The target was the SUKH-4 immunity protein from Micromonosporaceae.

Target sequence: MLADETQTWQLLRDCDDPDHLEFPADYRQDRANARFNQLAGGLDAAFGGRCLIDRGQDASFHGRIDIPIVASATGRQLTVVISNFGDLAVLAVDNPGVWDDAETAELLHPVDANRIHRALDELGYTLIREDPLWEPYDGTVMYLREHAAKWWERYFDYL

Starting minibinder sequence: MEEVRGPSPDLKEAYQRAQELEPEVLENDLAEVIVDYGGKRFLFIYQISPDGRLLKRTFVEDLNQ

Predicted complex (target, then binder):
């Protein structure tokens, strides 16, 4: 599903469990990995080329799939990032943190967007807005508040 | 306006400038570009295919050391 900004905030607050920093309480690694591999295969097939896949899970970051510059309709890299939490996914043009949501909408070709949205939705991922993730973390995890983190670091920290 | 992390005018400008600079080859499949802008240093790592084509750029936060 594609979340708007209000739905994004609701998900960010609802998934924020202070007792679980890296993995949600109900985390099943075999299921998360299998779904991520299906996503990677689906995106690779949709873009007719070899996506660049990062399975180096770290902290709350599950994985990253890059559609390379040569495969996108615009000649811009597209980046899909998956969290361990909440079925959460982000789609960024170039790299996360470069463009805001309005700029991303202008830079993202509709055909590419539709391919990615379908692949995520068919596998039960929720595509959230990026802008809320760059707001100062004000949730329930004290470590992140004390280190002046952003919401990005709560769900997509990939060090 | 946000600080260094996340969308900002400085990061957007650095990203655009990185694309105009000649990358410094580190390995057969890796290159780097450093952009000095706004009193900050932005490091980008490029991944290159075996036939020399740019596959992706990754922004790596500059750590003044």

Nothing was measured at the bench: all structures and effects on binding were predicted by a model.

## Design 1: Pro7 and Tyr15

The binder received isoleucine in place of Pro7 and glycine in place of Tyr15. Pro7, in a loop, had rested against the target's Gly97, Trp99, Asp100 and Trp134, and Tyr15, in the first helix, against target Asp94 and Val98. Predicted binding was weaker than for the start, which remained the running best. No reliable pose emerged, possibly because both a rigid proline and an aromatic surface were gone.

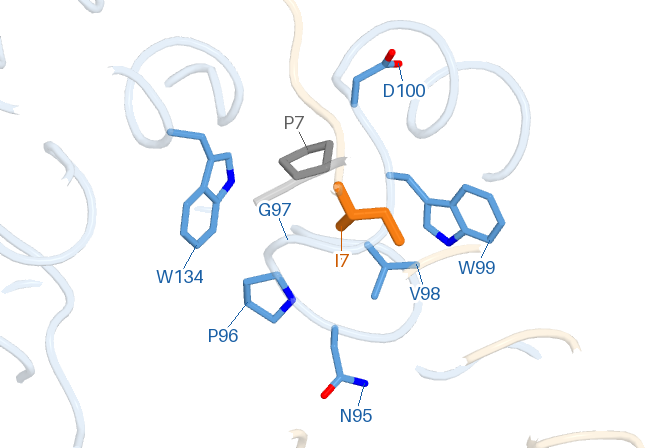
Isoleucine in place of binder Pro7 near target Gly97, Trp99 and Trp134, with the old side chain gray, the new one orange and target residues blue. These views use one predicted model apiece and draw its polar contacts as dashes; the description keeps to bonds found in a majority of the models.

## Design 2: Leu11 and Tyr15

The first helix took isoleucine in place of Leu11 and phenylalanine in place of Tyr15, both of which had touched target Val98. These mutations weakened predicted binding and left the pose uncertain. The tyrosine hydroxyl may have mattered near target Asp94, or isoleucine may have fitted poorly.

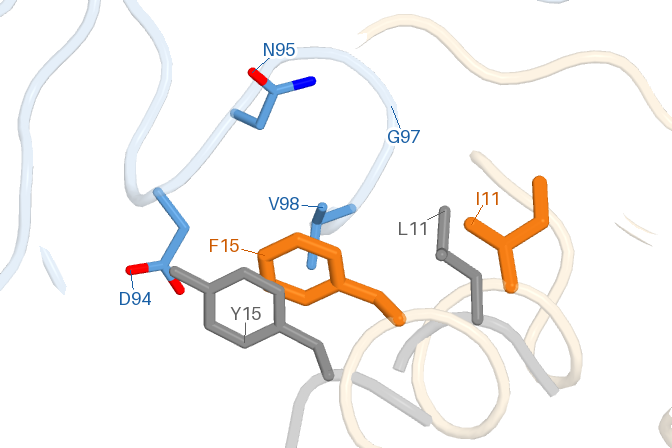
Isoleucine in place of binder Leu11 and phenylalanine in place of Tyr15, by target Asp94 and Val98.

## Design 3: Leu11 and Leu55

This design had valine in place of Leu11 and tyrosine in place of Leu55. Leu11 had contacted target Val98, while Leu55, on the fourth strand, had lain against target Leu52 and Pro68 and shared a backbone hydrogen bond with Ile69. Predicted binding was much stronger, and both mutations were carried forward in the new running best.

Val11 only grazed target Gly97 and Val98. Tyr55 kept the Leu52 and Pro68 contacts and hydrogen-bonded to the backbone of target Arg50, which a leucine side chain cannot do. The binder also shifted: its Pro7 reached target Val98, its Gln47 met target Leu52, and its Lys56 gained a backbone hydrogen bond to target Arg64, while contacts with target Ile69 and Val70 lapsed. The new seating may explain the gain, but neither mutation was tested alone.

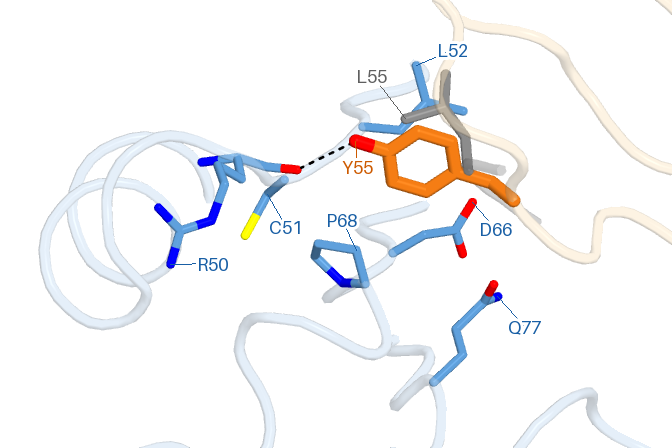
Tyrosine in place of binder Leu55, with target Arg50, Leu52 and Pro68.

## Design 4: Tyr15 and Arg57

Arginine in place of Tyr15 was paired with tyrosine in place of Arg57. Tyr15 had covered target Asp94 and Val98; Arg57, on the fourth strand, had made a salt bridge with target Asp54 and a backbone hydrogen bond to target Arg64. Predicted binding became far weaker, with no dependable pose. Losing the aromatic packing, the charge pair or both could account for this.

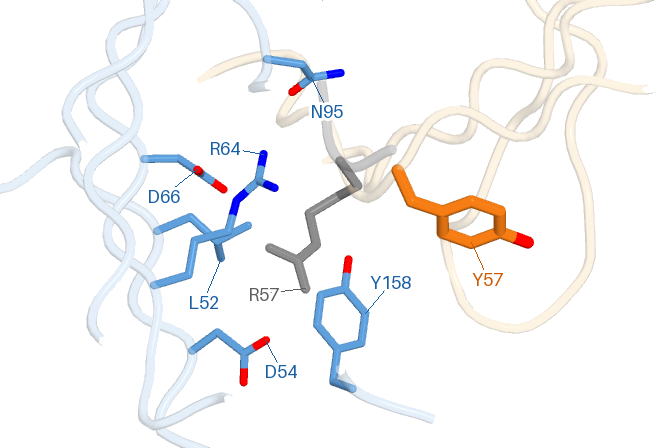
Tyrosine in place of binder Arg57, near target Asp54 and Arg64.

## Design 5: Gly6 and Arg57

The mutations were leucine in place of Gly6, a loop residue that had brushed target Gly97 and Trp134, and asparagine in place of Arg57, the partner of target Asp54. Predicted binding was much weaker, and the binder could not be placed reliably. Leucine may have crowded the loop, and neutral asparagine could not supply a salt bridge.

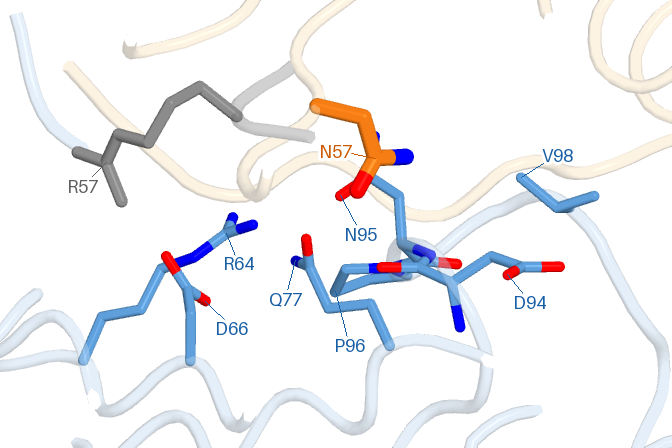
Asparagine in place of binder Arg57, near target Arg64, Asp66 and Asn95.

## Design 6: Arg5 and Lys12

Threonine went in place of Arg5 and leucine in place of Lys12. Arg5, in the loop, had made a backbone hydrogen bond to target Lys150; Lys12, in the helix, had lain along target Trp99 and formed a salt bridge with Glu103. The result was far weaker predicted binding and an unresolved pose. One plausible cause was leucine's inability to pair with the glutamate.

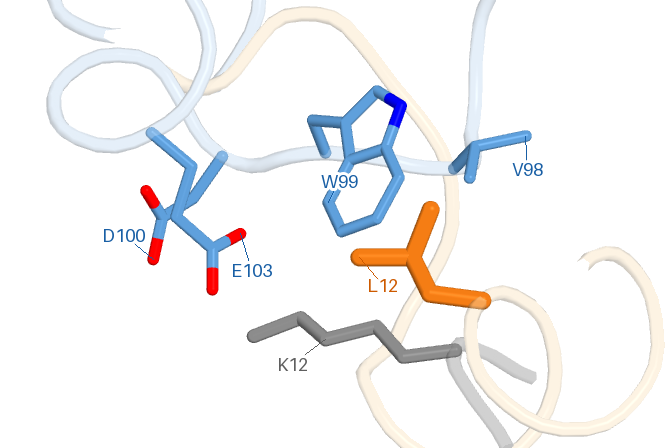
Leucine in place of binder Lys12, beside target Trp99 and Glu103.

## Design 7: Arg5 and Tyr15

Glycine in place of Arg5 accompanied leucine in place of Tyr15, changing residues that had met target Lys150 and target Asp94 and Val98, respectively. Predicted binding weakened sharply, and no convincing arrangement appeared. Glycine may have loosened the loop, and leucine offered neither tyrosine's flat ring nor its hydroxyl.

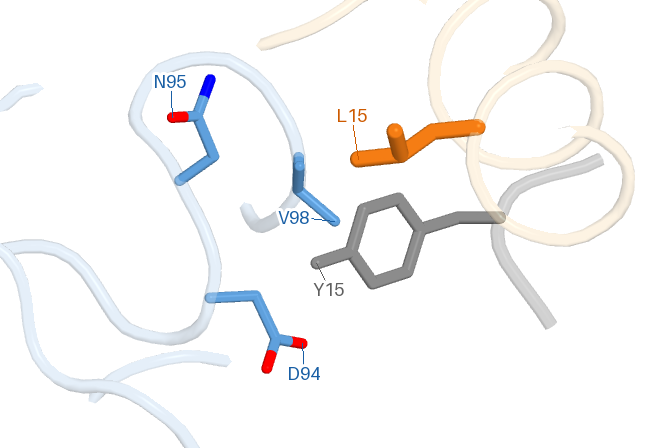
Leucine in place of binder Tyr15, with target Asp94, Asn95 and Val98.

## Design 8: Lys12 and Phe59

The binder carried arginine in place of Lys12, which had engaged target Trp99 and Glu103, and tryptophan in place of Phe59, a fourth-strand residue that had leaned on target Gly97 and Val98. Predicted binding was about the same, so design 3 remained the running best. Arg12 preserved both the packing and the salt bridge, while Trp59 lightly touched target Pro96, Gly97 and Val98. Either long, positive side chain appeared to suit position 12.

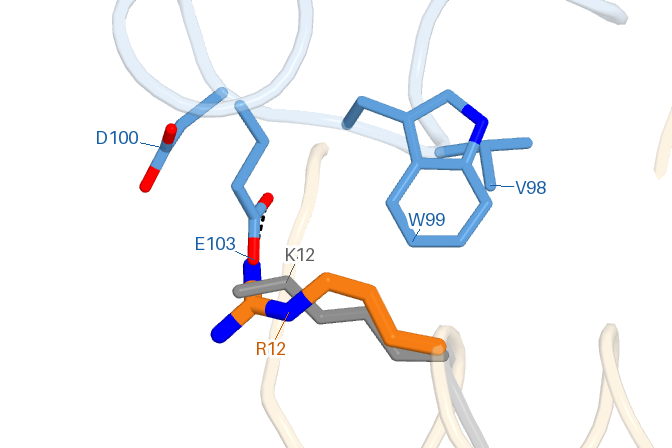
Arginine in place of binder Lys12, beside target Trp99 and Glu103.

## Design 9: Lys12 and Arg57

Leucine in place of Lys12 came with glutamine in place of Arg57. The old residues had formed salt bridges with target Glu103 and Asp54, respectively. Predicted binding was far weaker, and the model settled on no pose. Removing positive partners for two acidic target residues was a likely reason.

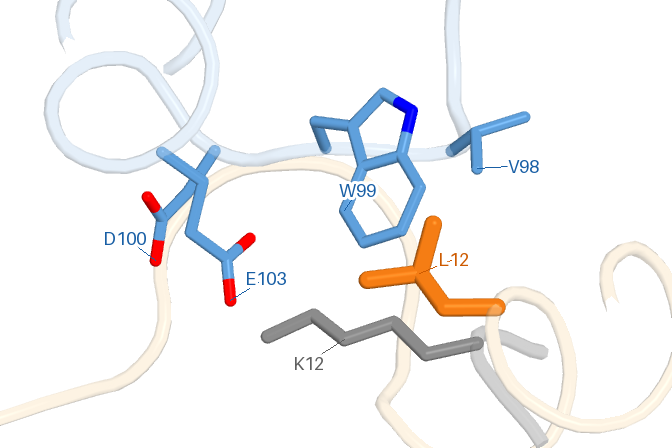
Leucine in place of binder Lys12, near target Trp99, Asp100 and Glu103.

## Design 10: Gly6 and Arg53

This design put threonine in place of Gly6, which had skimmed target Gly97 and Trp134, and glutamine in place of Arg53, a fourth-strand residue that had pressed against the similarly charged target Arg50. Much weaker predicted binding followed. Gln53 lay against target Pro68 and Val70, and Thr6 just reached target Lys150. Binder Val4 lost target Trp134 and binder Pro7 lost target Val98, suggesting that a disturbed loop outweighed any relief from charge repulsion.

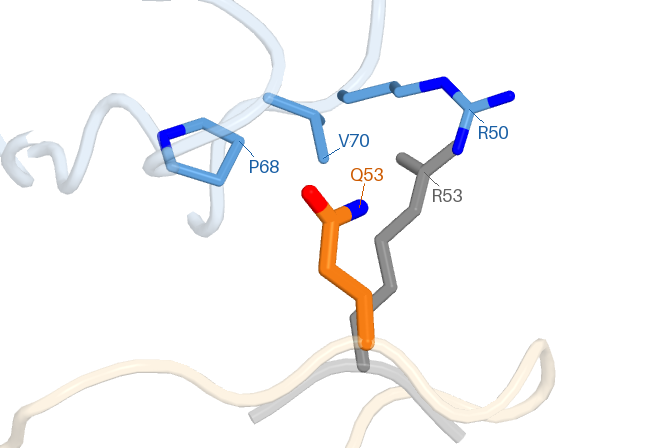
Glutamine in place of binder Arg53, with target Arg50, Pro68 and Val70.

## Design 11: Pro7 and Phe59

Valine was introduced in place of Pro7 and asparagine in place of Phe59. Both old residues had touched target Gly97 and Val98, with Pro7 also meeting Trp99, Asp100 and Trp134. Predicted binding came out far weaker. In a shifted pose, Val7 scarcely reached Gly97 and Asn59 held no consistent contact. New hydrogen bonds to target Gly97, Asn95 and Arg76 apparently did not repay the lost nonpolar packing.

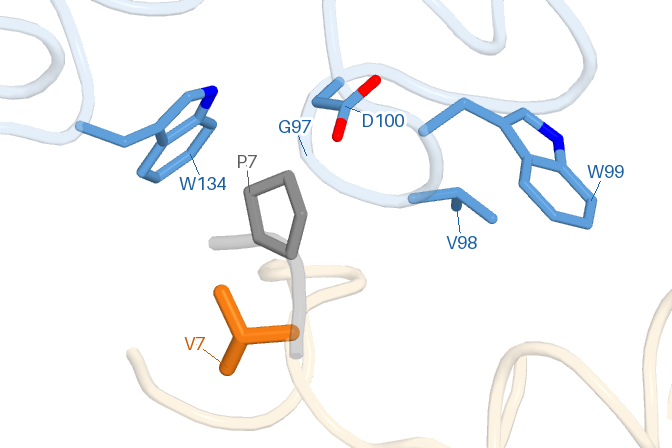
Valine in place of binder Pro7, near target Gly97, Trp99 and Trp134.

## Design 12: Gly6 and Pro7

The loop took tyrosine in place of Gly6 and methionine in place of Pro7, where it had faced target Trp134 and the stretch from Gly97 to Asp100. The pair made predicted binding much weaker, without a trustworthy pose. Glycine permits unusual backbone angles and proline restricts them, so the replacements may have changed the loop's shape as well as its bulk.

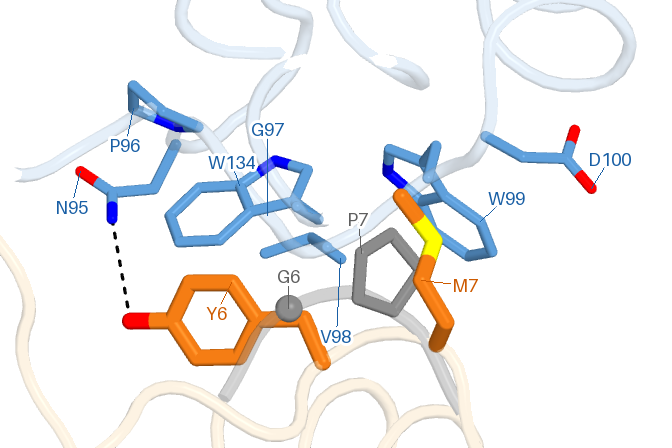
Tyrosine in place of binder Gly6 and methionine in place of Pro7, by target Gly97 and Trp134.

## Design 13: Gly6 and Tyr55

Alanine in place of Gly6 was combined with asparagine in place of Tyr55. Gly6 had grazed target Gly97 and Trp134, and Tyr55 had engaged target Arg50, Leu52 and Pro68. Predicted binding was far weaker and the placement uncertain. Even a methyl group may have been awkward in the loop, or asparagine too small and polar for the strand.

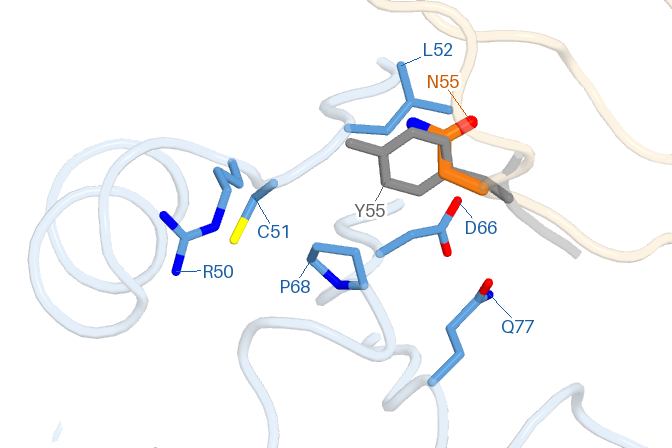
Asparagine in place of binder Tyr55, with target Arg50, Leu52 and Pro68.

## Design 14: Lys56 and Arg57

The fourth strand received glycine in place of Lys56 and threonine in place of Arg57. Lys56 had made backbone hydrogen bonds to target Arg64 and Gln77 and a salt bridge with Asp94; Arg57 had paired with target Asp54. Predicted binding weakened greatly. Gly56 only brushed target Arg64 and Asp66, while Thr57 touched and hydrogen-bonded to target Asn95, probably too little to replace the lost salt bridges and backbone bonds.

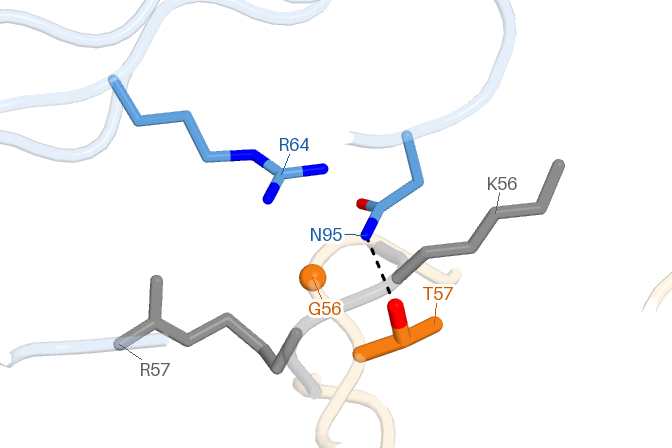
Glycine in place of binder Lys56 and threonine in place of Arg57, by target Arg64 and Asn95.

## Design 15: Tyr55 and Arg57

Threonine stood in place of Tyr55, which had contacted target Arg50, Leu52 and Pro68, and lysine in place of Arg57, which had bonded to target Asp54 and Arg64. Predicted binding was much weaker, and no clear pose formed. Keeping the positive charge was not enough here: threonine may have offered too little surface, or lysine may have lacked arginine's reach.

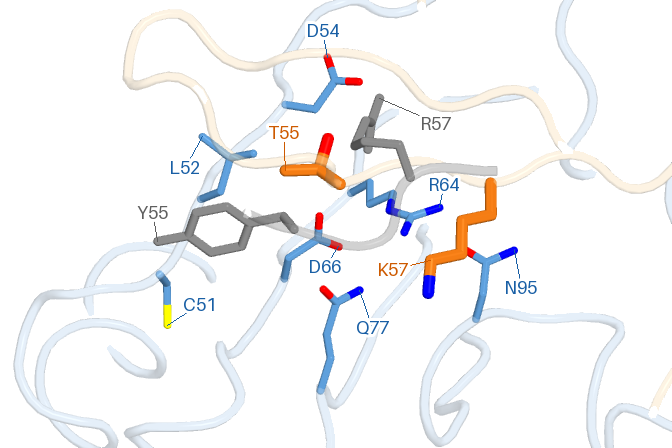
Threonine in place of binder Tyr55 and lysine in place of Arg57, near target Leu52, Asp54 and Arg64.

## Design 16: Lys12 and Lys56

The mutations were leucine in place of Lys12 and alanine in place of Lys56, whose charges had been matched by target Glu103 and Asp94, respectively. They gave far weaker predicted binding and no reliable placement. As in designs 6 and 9, the lost charge at position 12 was a suspect, although that mutation never appeared alone.

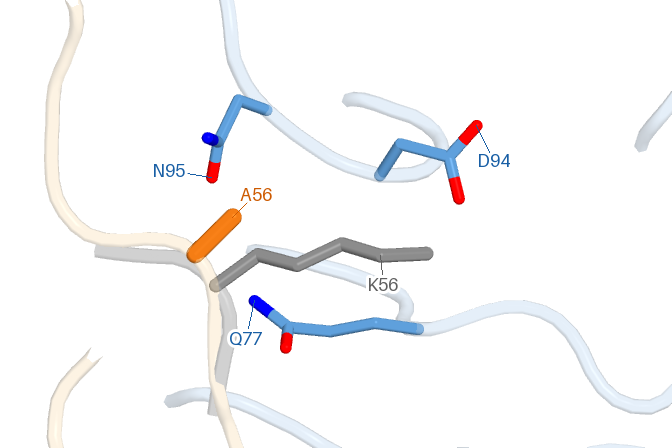
Alanine in place of binder Lys56, with target Gln77, Asp94 and Asn95.

## Design 17: Lys56 and Phe59

Isoleucine in place of Lys56 was joined by valine in place of Phe59. Lys56 had engaged target Arg64, Gln77 and Asp94, and Phe59 target Gly97 and Val98. Predicted binding was essentially unchanged, and neither mutation was kept. Ile56 retained the backbone hydrogen bonds and lay against target Asp94 and Asn95; Val59 also met Asn95, and binder Glu3 gained a salt bridge with target Lys150. Branched residues favor strands, so backbone geometry may have mattered more than charge at position 56.

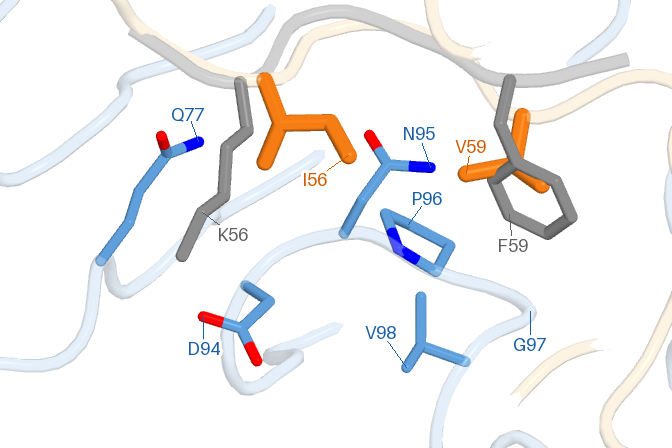
Isoleucine in place of binder Lys56 and valine in place of Phe59, by target Asp94, Asn95 and Val98.

## Design 18: Pro7 and Thr58

The binder had threonine in place of Pro7, which had nestled against target Gly97 through Asp100 and Trp134, and isoleucine in place of Thr58, a fourth-strand residue in slight contact with target Asn95. Predicted binding proved much weaker, with the pose undetermined. Loss of the proline ring was a plausible cause, in keeping with its other replacements.

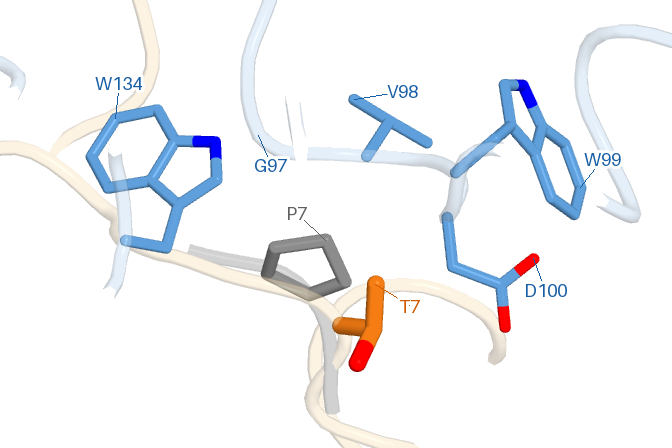
Threonine in place of binder Pro7, near target Val98, Trp99 and Trp134.

## Design 19: Tyr55 and Thr58

This design had leucine in place of Tyr55 and valine in place of Thr58. Tyr55 had contacted target Arg50, Leu52 and Pro68, and Thr58 had skimmed target Asn95. Predicted binding was much stronger, making this the running best.

The pose shifted again. Leu55 now lay against target Asn95 and made backbone hydrogen bonds to target Arg64 and Gln77, while Val58 still only grazed Asn95. Binder Arg5 gained a salt bridge with target Glu153, packing against Lys150 and a hydrogen bond to the Ala148 backbone. Binder Arg53 no longer sat near the like charge of target Arg50, although binder Val4 lost target Trp134 and binder Lys56 lost its bond to Gln77. The gain probably came from this overall reseating; the local contacts did not explain why the mutations produced it.

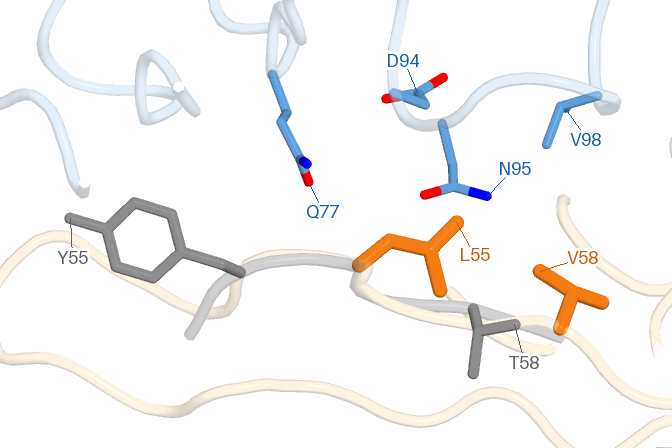
Leucine in place of binder Tyr55 and valine in place of Thr58, with target Gln77 and Asn95.

## The overall best and what the target favors

Design 19 was the overall best, with far stronger predicted binding than the start and a confidently modelled interface. With Leu55 restored, it differed from the start only by valine in place of Leu11 and valine in place of Thr58.

Final sequence: MEEVRGPSPDVKEAYQRAQELEPEVLENDLAEVIVDYGGKRFLFIYQISPDGRLLKRVFVEDLNQ

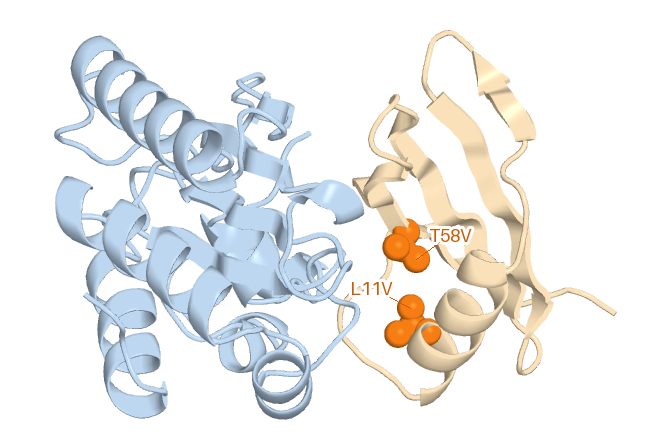
The whole final complex, with the target pale blue, the binder pale orange and the side chains that differ from the start as orange spheres.

Because mutations came in pairs, preferences at single positions are inferences. In the binder's loop, the predictions favor arginine at 5 to reach target Glu153, glycine at 6, and proline at 7 against target Gly97 through Asp100 and Trp134. In the helix, they favor lysine or arginine at 12 for target Trp99 and Glu103, and tyrosine at 15, which in the final model hydrogen-bonded to target Asp94 and lay against Val98 and Trp99. The small valine at 11 was present in both improved designs.

Around the fourth strand, the favored pose paired binder Asp51 with target Arg50, set binder Leu54 against target Leu52 and Pro68, and joined binder Lys56 to target Asp66. The predictions favor leucine or tyrosine at 55, best as leucine alongside valine at 58; lysine or isoleucine at 56, preserving backbone hydrogen bonding; and arginine at 57, which ended against target Tyr158. Position 59 tolerated nonpolar residues of different sizes. The predictions argue against enlarging Gly6, replacing Pro7, Tyr15 or Arg57, removing the charge at 12, putting small polar residues at 55 or 59, or trimming 56 to glycine or alanine.